Engineer: What is the target, and where does the binder sit?

Analyst: It is small ribosomal subunit protein bS6 from Xanthomonadaceae. The site covers a face of its beta sheet, with neighbouring helices and loops. Structures and outcomes here are all computed, so every ranking reflects a predicted interface and no measured affinity.

Engineer: The target sequence is: MRHYEVVFLVHPDQSEQVPAMIERYKALVENGGGKIHRLEDWGRRQLAYPINNLVKAHYALMNIEAEQSVLNELVEAFRFNDAVLRHLEIRRDGPETEQSLIMKNKDEKGDKPERSDRRRRDDESDSAVGTADSDAAEAA

The starting nanobody is: QVQLVESGGALVQPGGSLRLSCAASGFQEATRILRWYRQAPGKEREWVAGMDSTDRKASYEDSVKGRFTISRDDARNTVYLQMNSLKPEDTAVYYCNVYFHITYWGQGTQVTVSS

The two are predicted to dock like this:
Amino acid sequence: MRHYEVVFLVHPDQSEQVPAMIERYKALVENGGGKIHRLEDWGRRQLAYPINNLVKAHYALMNIEAEQSVLNELVEAFRFNDAVLRHLEIRRDGPETEQSLIMKNKDEKGDKPERSDRRRRDDESDSAVGTADSDAAEAA
Amino acid sequence: QVQLVESGGALVQPGGSLRLSCAASGFQEATRILRWYRQAPGKEREWVAGMDSTDRKASYEDSVKGRFTISRDDARNTVYLQMNSLKPEDTAVYYCNVYFHITYWGQGTQVTVSS
Repeated sequence: MRHYEVVFLVHPDQSEQVPAMIERYKALVENGGGKIHRLEDWGRRQLAYPINNLVKAHYALMNIEAEQSVLNELVEAFRFNDAVLRHLEIRRDGPETEQSLIMKNKDEKGDKPERSDRRRRDDESDSAVGTADSDAAEAA
Repeated sequence: QVQLVESGGALVQPGGSLRLSCAASGFQEATRILRWYRQAPGKEREWVAGMDSTDRKASYEDSVKGRFTISRDDARNTVYLQMNSLKPEDTAVYYCNVYFHITYWGQGTQVTVSS
């Protein structure tokens, strides 16, 4: 059993389906003998970079403890779901149960980002957001 | 636990070629969202190349189009940047990056194009 942080992004037009997706993916993990240590629905958020002319997506977070085979099934389920735009799975050292900073900010005052990072002292986040249309393709 | 490691940076003459690698550990299947940036001395970090997981097309900053080619090896969780026809203005530290819900950067690899 290993610990993973799983984040997936859902097309904003399918935002109403996300609670059902979360329940299906939770069941997939639990039926495979895994455990969910943290589960957060981050709602629609501005994308870190544009995807197919979209600027927002619905983000969801799952911290799981599972066998690699269960993680592979989950990843395959993401791949076959056309509504899932992106997903990322990160190995962790242990369970993560505390509310994420993203979720804490959402609960306190909603989704109210700054106007522009260029006018702030920390300009590096602007360069990270300024990636081209990221229709990166696999070569060959 | 998570780690992005760039390699392949070197000193080359103008017109030369290099192949950079970015190996991702602690990420499952990160090659679809890895991107290349560079930072020249005294300049801000700039995007160079990226891939999009949905249509498999690579995109490039205008000054490197036709000279640089991004590719990936999913089995090794590794992304490559083939750099041809190198120019002195390509001199920079090259970074790979995952920018998703939070930002992960590698340590960078130095590319120097000089005679």

Numbering runs sequentially along each chain, without an antibody scheme. The first candidate is Ser53Glu in the binder's CDR2, where serine grazes target Arg86. How does it fare?

Analyst: It ranks worse, so the starting design stays. The variant cannot be placed reliably, which leaves the reason unclear.

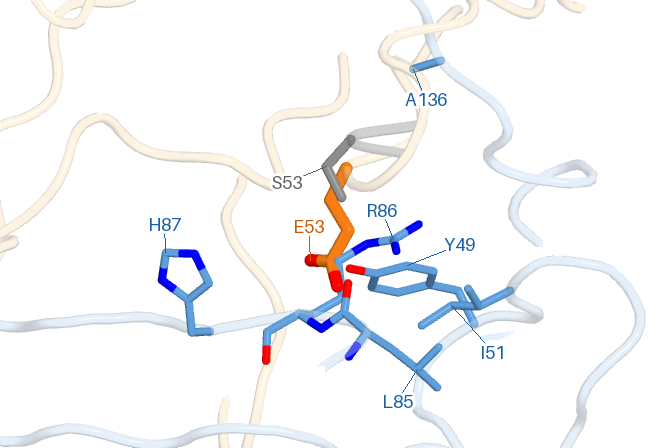
Ser53Glu overlaid on the earlier pose near target Arg86 and His87, with the old side chain gray, the new one orange and target residues blue. Only one of the repeated predictions is pictured each time, with dashes for its possible hydrogen bonds; the text counts only contacts that most of the models share.

Engineer: What about Tyr99Glu in CDR3? The tyrosine lies against target Ala48 and Ala128.

Analyst: The modelled interface improves greatly, making this the running best. The binder repositions, with Glu99 against target Tyr49. No salt bridge appears there, so shedding the bulky ring may matter more than adding charge.

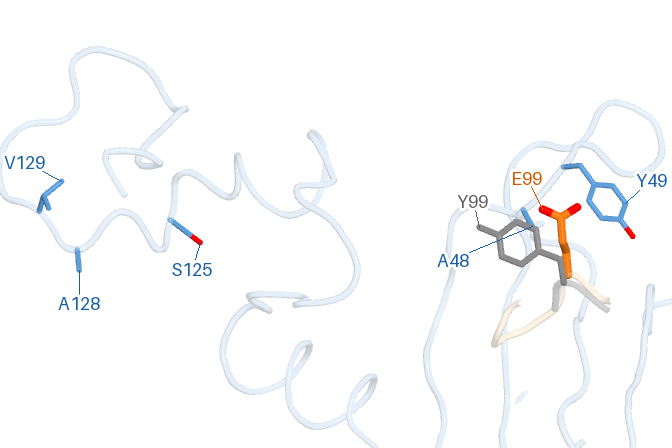
Tyr99Glu with target Ala48, Tyr49 and Ala128.

Engineer: In CDR1, Gln28 touches target Leu71 and Glu89, and its backbone hydrogen-bonds to that of Glu89. What does Gln28Tyr do?

Analyst: It ranks better and is carried forward. Tyrosine keeps those contacts, reaches target Val75 and hydrogen-bonds to Asn72. A ring with a polar tip probably suits this partly hydrophobic helix surface.

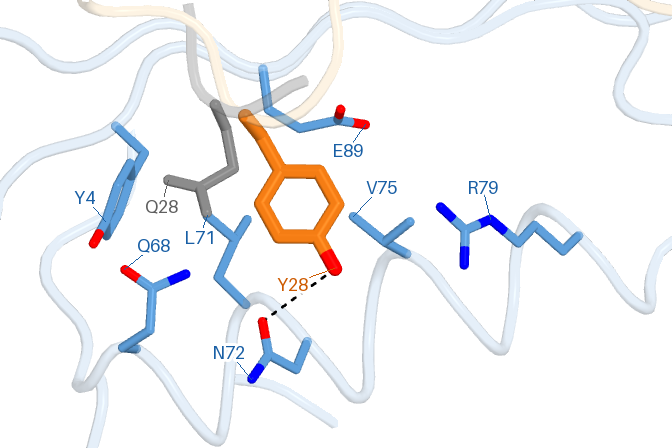
Gln28Tyr with target Leu71, Asn72, Val75 and Glu89.

Engineer: Next come Arg32Gly and Ser53Gln together. Binder Arg32 sits near target Arg79, while Ser53 now hydrogen-bonds to target Arg86.

Analyst: The calculation favors the pair, and both are kept. Gly32 makes no lasting contact, while Gln53 meets target Arg86 and hydrogen-bonds to the His87 backbone. Relief of charge repulsion and glutamine's longer reach are both plausible causes, but cannot be separated.

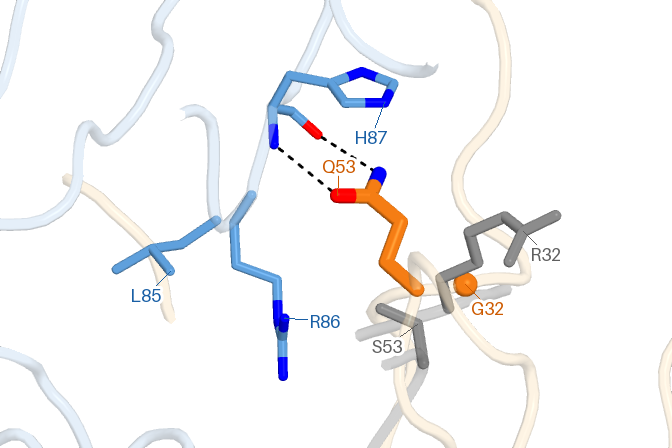
Ser53Gln and Arg32Gly, with target Leu85, Arg86 and His87.

Engineer: Asp52 in CDR2 forms a salt bridge with target Arg86. How does Asp52Trp compare?

Analyst: It is computed to be unfavorable. The nanobody docks differently, with tryptophan against target Glu5, Ile90, Arg91 and Arg92. Lost charge or added bulk could have unsettled the earlier arrangement.

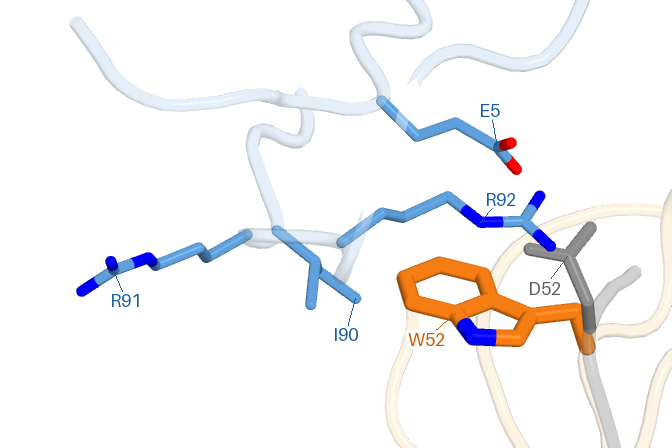
Asp52Trp with target Glu5, Ile90, Arg91 and Arg92, the old binder overlaid on the new pose.

Engineer: And Asp52Gly, at that same salt-bridging position?

Analyst: That ranks far worse, so Asp52 stays. Glycine holds no contact, the binder moves, and its Glu99 leaves target Tyr49. Since large and small replacements both lose ground, the acid facing Arg86 likely matters.

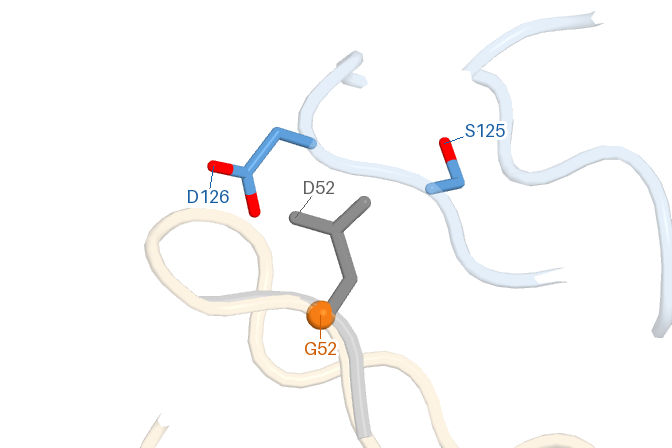
Asp52Gly with target Ser125 and Asp126, the old binder overlaid on the new pose.

Engineer: What about Thr54Asp with Glu99Leu? Binder Thr54 brushes target Val84, Leu85 and Arg86, and Glu99 rests against Tyr49.

Analyst: Together they are expected to enhance affinity, and they join the running best. In an adjusted pose, Asp54 takes over the Arg86 salt bridge from Asp52, and Leu99 covers target Ala48 and Tyr49. The binder's Gln1 and Val2 also gain contacts with target Arg91 and Ile90. Charge pairing and hydrophobic contact may both help, though neither replacement is isolated here.

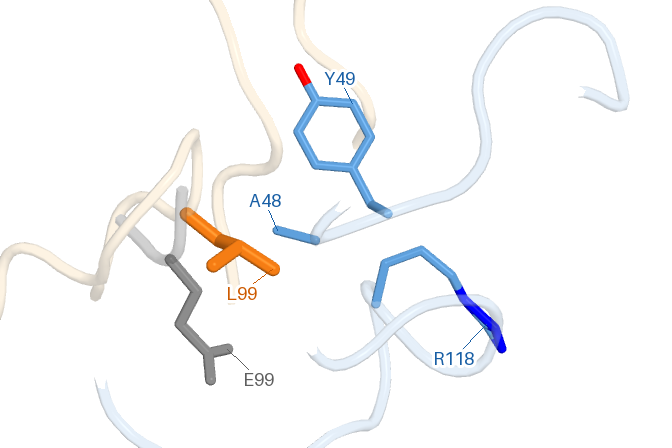
Glu99Leu with target Ala48 and Tyr49, the old binder overlaid on the new pose.

Engineer: Another candidate combines Ile33Ser in CDR1 and Gly50Asp in CDR2. Ile33 touches target Tyr49, while Gly50 has no regular partner.

Analyst: The modelled interface deteriorates sharply. Ser33 only skims target His87 and Leu88, Asp50 finds no partner, and the displaced binder loses its new Gln1 and Val2 contacts. Either the lost hydrophobic side chain or the added charge could be responsible.

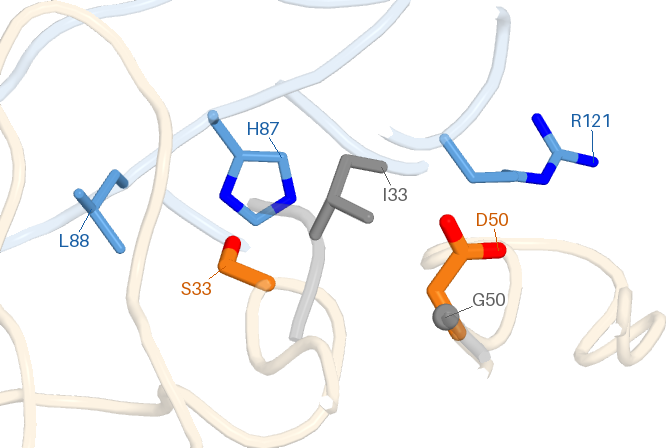
Ile33Ser and Gly50Asp with target His87 and Leu88, the old binder overlaid on the new pose.

Engineer: Phe100 in CDR3 contacts target Val7, Leu9, Arg86, His87 and Leu88. What happens with Phe100Thr?

Analyst: The calculation strongly disfavors it. Threonine retains only Leu88, and binder Tyr104 loses that same residue as the nanobody shifts. The ring apparently fills a largely hydrophobic patch that a short side chain cannot span.

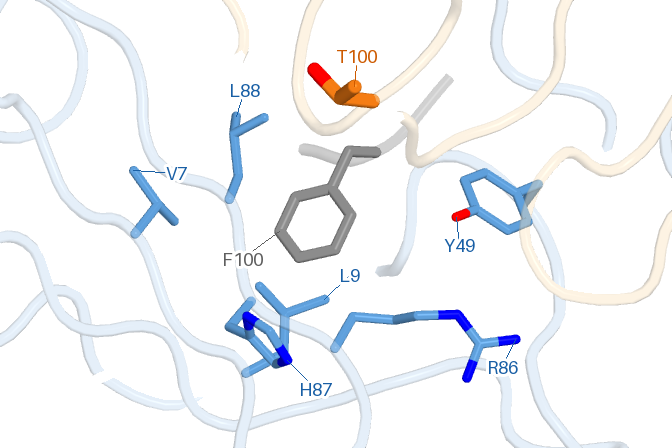
Phe100Thr with target Val7, Leu9, Arg86, His87 and Leu88.

Engineer: Its neighbour His101 lies against target Val7, Trp42 and Tyr59. How about His101Ser?

Analyst: It ranks far worse, and no dependable binding position emerges. Serine probably lacks the flat surface that histidine offers those hydrophobic and aromatic residues.

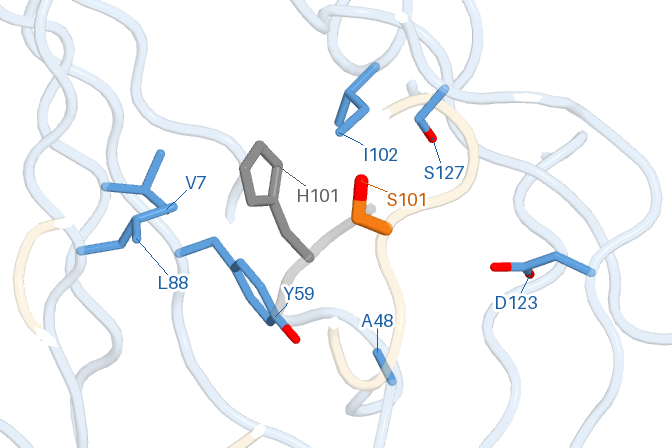
His101Ser overlaid on the earlier pose near target Val7 and Tyr59.

Engineer: Binder Asp54 both touches target Arg86 and pairs with its charge. What does Asp54Leu do?

Analyst: It is expected to reduce affinity. Leucine still touches Arg86, and binder Asp52 resumes the salt bridge as the complex adjusts. That apparently does not compensate, suggesting that the acid is better placed at 54.

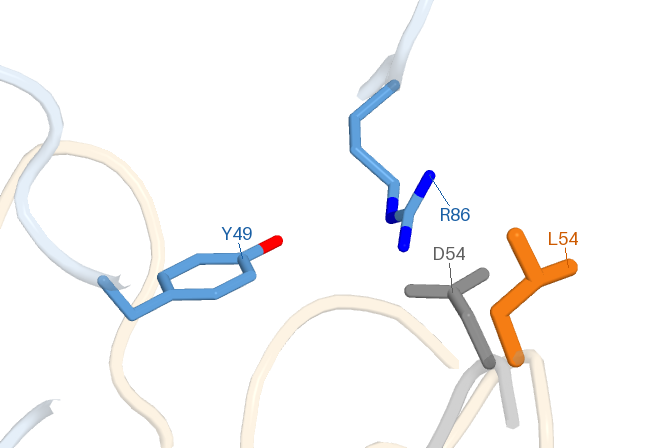
Asp54Leu with target Tyr49 and Arg86.

Engineer: Consider Asp54His with Phe100Ile, changing the binder's partner for target Arg86 and its ring over Val7, Leu9 and Leu88.

Analyst: This is computed to be highly unfavorable. His54 touches Arg86 without a salt bridge, and Ile100 reaches only Leu88, as threonine did. Hydrophobicity alone may be insufficient at 100, but either replacement could contribute.

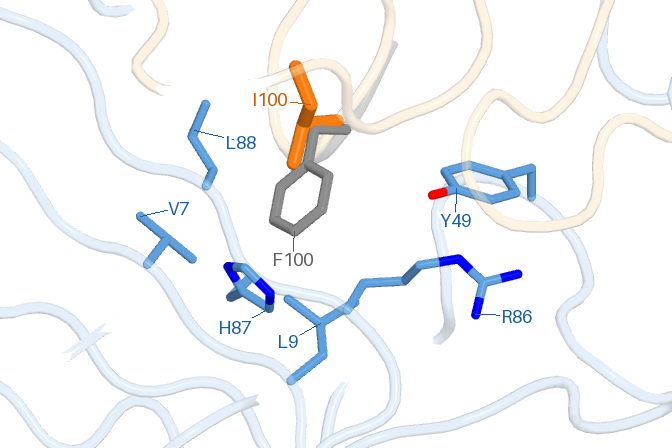
Phe100Ile with target Val7, Leu9, Arg86 and Leu88.

Engineer: What about Ile33Trp alone, where the binder's isoleucine meets target Tyr49?

Analyst: The modelled interface deteriorates markedly. Tryptophan keeps Tyr49, adds target Arg86 and Leu88, and hydrogen-bonds to the His87 backbone. Yet the binder moves, and its Gln1 and Val2 lose their hold on Arg91 and Ile90. Those contacts also vanished in the Ser33 candidate, so isoleucine may be the size that preserves the overall fit.

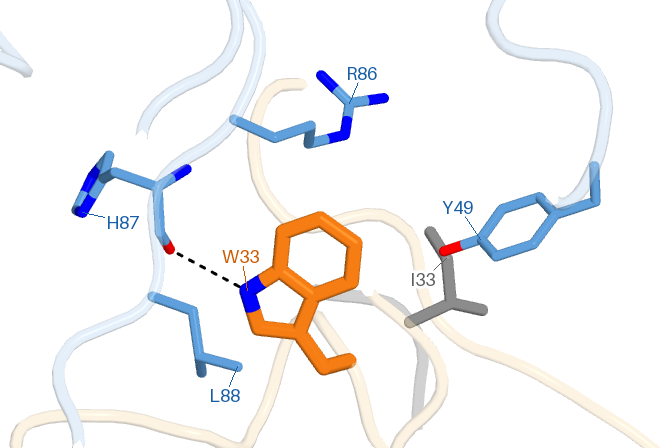
Ile33Trp with target Tyr49, Arg86, His87 and Leu88, the old binder overlaid on the new pose.

Engineer: Next are Phe27Asn and Gly50Ala. Phe27 in CDR1 rests on target Leu88 and Ile90, and Gly50 has no lasting contact.

Analyst: The pair ranks far worse, with no trustworthy docking. Asparagine would poorly cover that hydrophobic surface, but both candidates altering Gly50 fare badly, so its replacement may share the blame.

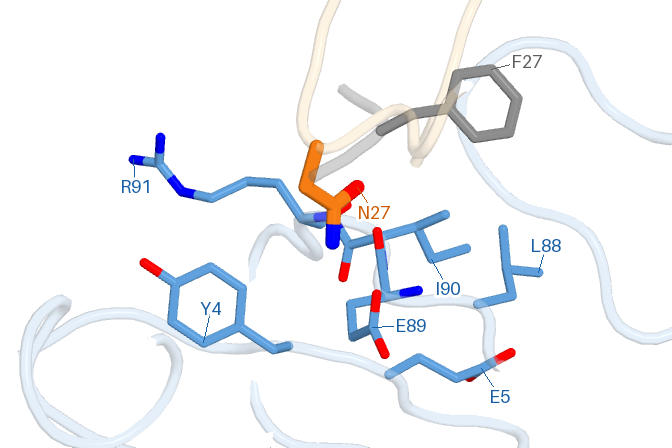
Phe27Asn overlaid on the earlier pose near target Leu88, Glu89 and Ile90.

Engineer: Tyr104 in CDR3 also touches target Leu88 and Ile90. How does Tyr104Phe fare?

Analyst: It is strongly disfavored by the calculation. The nanobody adopts another orientation, with Phe104 against target Tyr49. Only a hydroxyl is removed, and the contacts do not explain so large an effect.

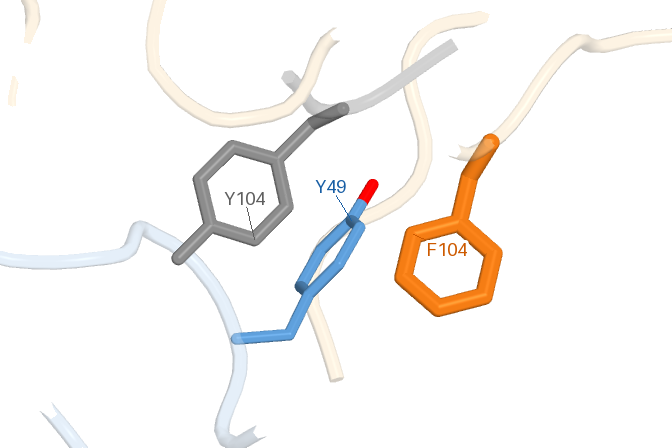
Tyr104Phe with target Tyr49, the old binder overlaid on the new pose.

Engineer: And Asp54Val with Ile102Glu? Binder Asp54 pairs with target Arg86, and binder Ile102 in CDR3 touches target Ser134.

Analyst: They rank worse, leaving the running best unchanged. Val54 hardly reaches Arg86, which pairs with Asp52 again. Glu102 forms a salt bridge with target Arg92 but sits near the negatively charged Glu5. Repulsion or the loss of Asp54 could outweigh the new pairing.

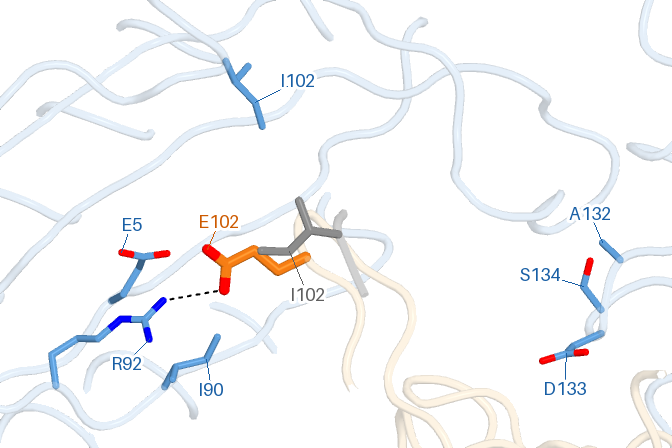
Ile102Glu with target Glu5, Arg92 and Ser134.

Engineer: Which design is best overall?

Analyst: The one carrying Gln28Tyr, Arg32Gly, Ser53Gln, Thr54Asp and Tyr99Leu, the last reached through glutamate. It ranks far better than the start, and its interface is predicted with confidence.

Its sequence is: QVQLVESGGALVQPGGSLRLSCAASGFYEATGILRWYRQAPGKEREWVAGMDQDDRKASYEDSVKGRFTISRDDARNTVYLQMNSLKPEDTAVYYCNVLFHITYWGQGTQVTVSS

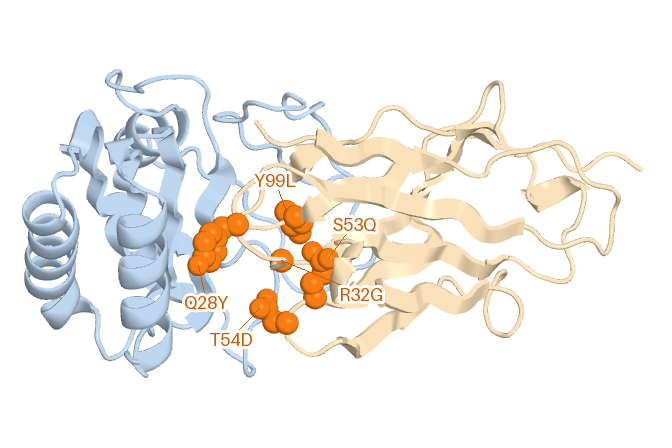
The final complex, with the target pale blue, the binder pale orange and side chains differing from the start as orange spheres.

Engineer: So what does this target want from a binder?

Analyst: The predictions favor rings over its sheet: binder Phe100 across target Val7, Leu9 and Leu88, His101 against Trp42 and Tyr59, and Tyr104, probably with Phe27, on Leu88 and Ile90. They favor binder Tyr28 against the helix at target Leu71, Asn72 and Val75, and a CDR2 acid facing target Arg86, preferably at 54. Beside target Tyr49, the preferred design has medium-sized hydrophobic side chains, Ile33 and Leu99.

The calculations argue against shrinking the rings at binder 100 and 101, removing Tyr104's hydroxyl, putting tryptophan at 33 or removing the acid that pairs with Arg86. Less certainly, they favor keeping binder Gly50 and avoiding a positive charge near target Arg79. Extra contacts at one position can accompany a worse predicted interface when the rest of the binder is displaced.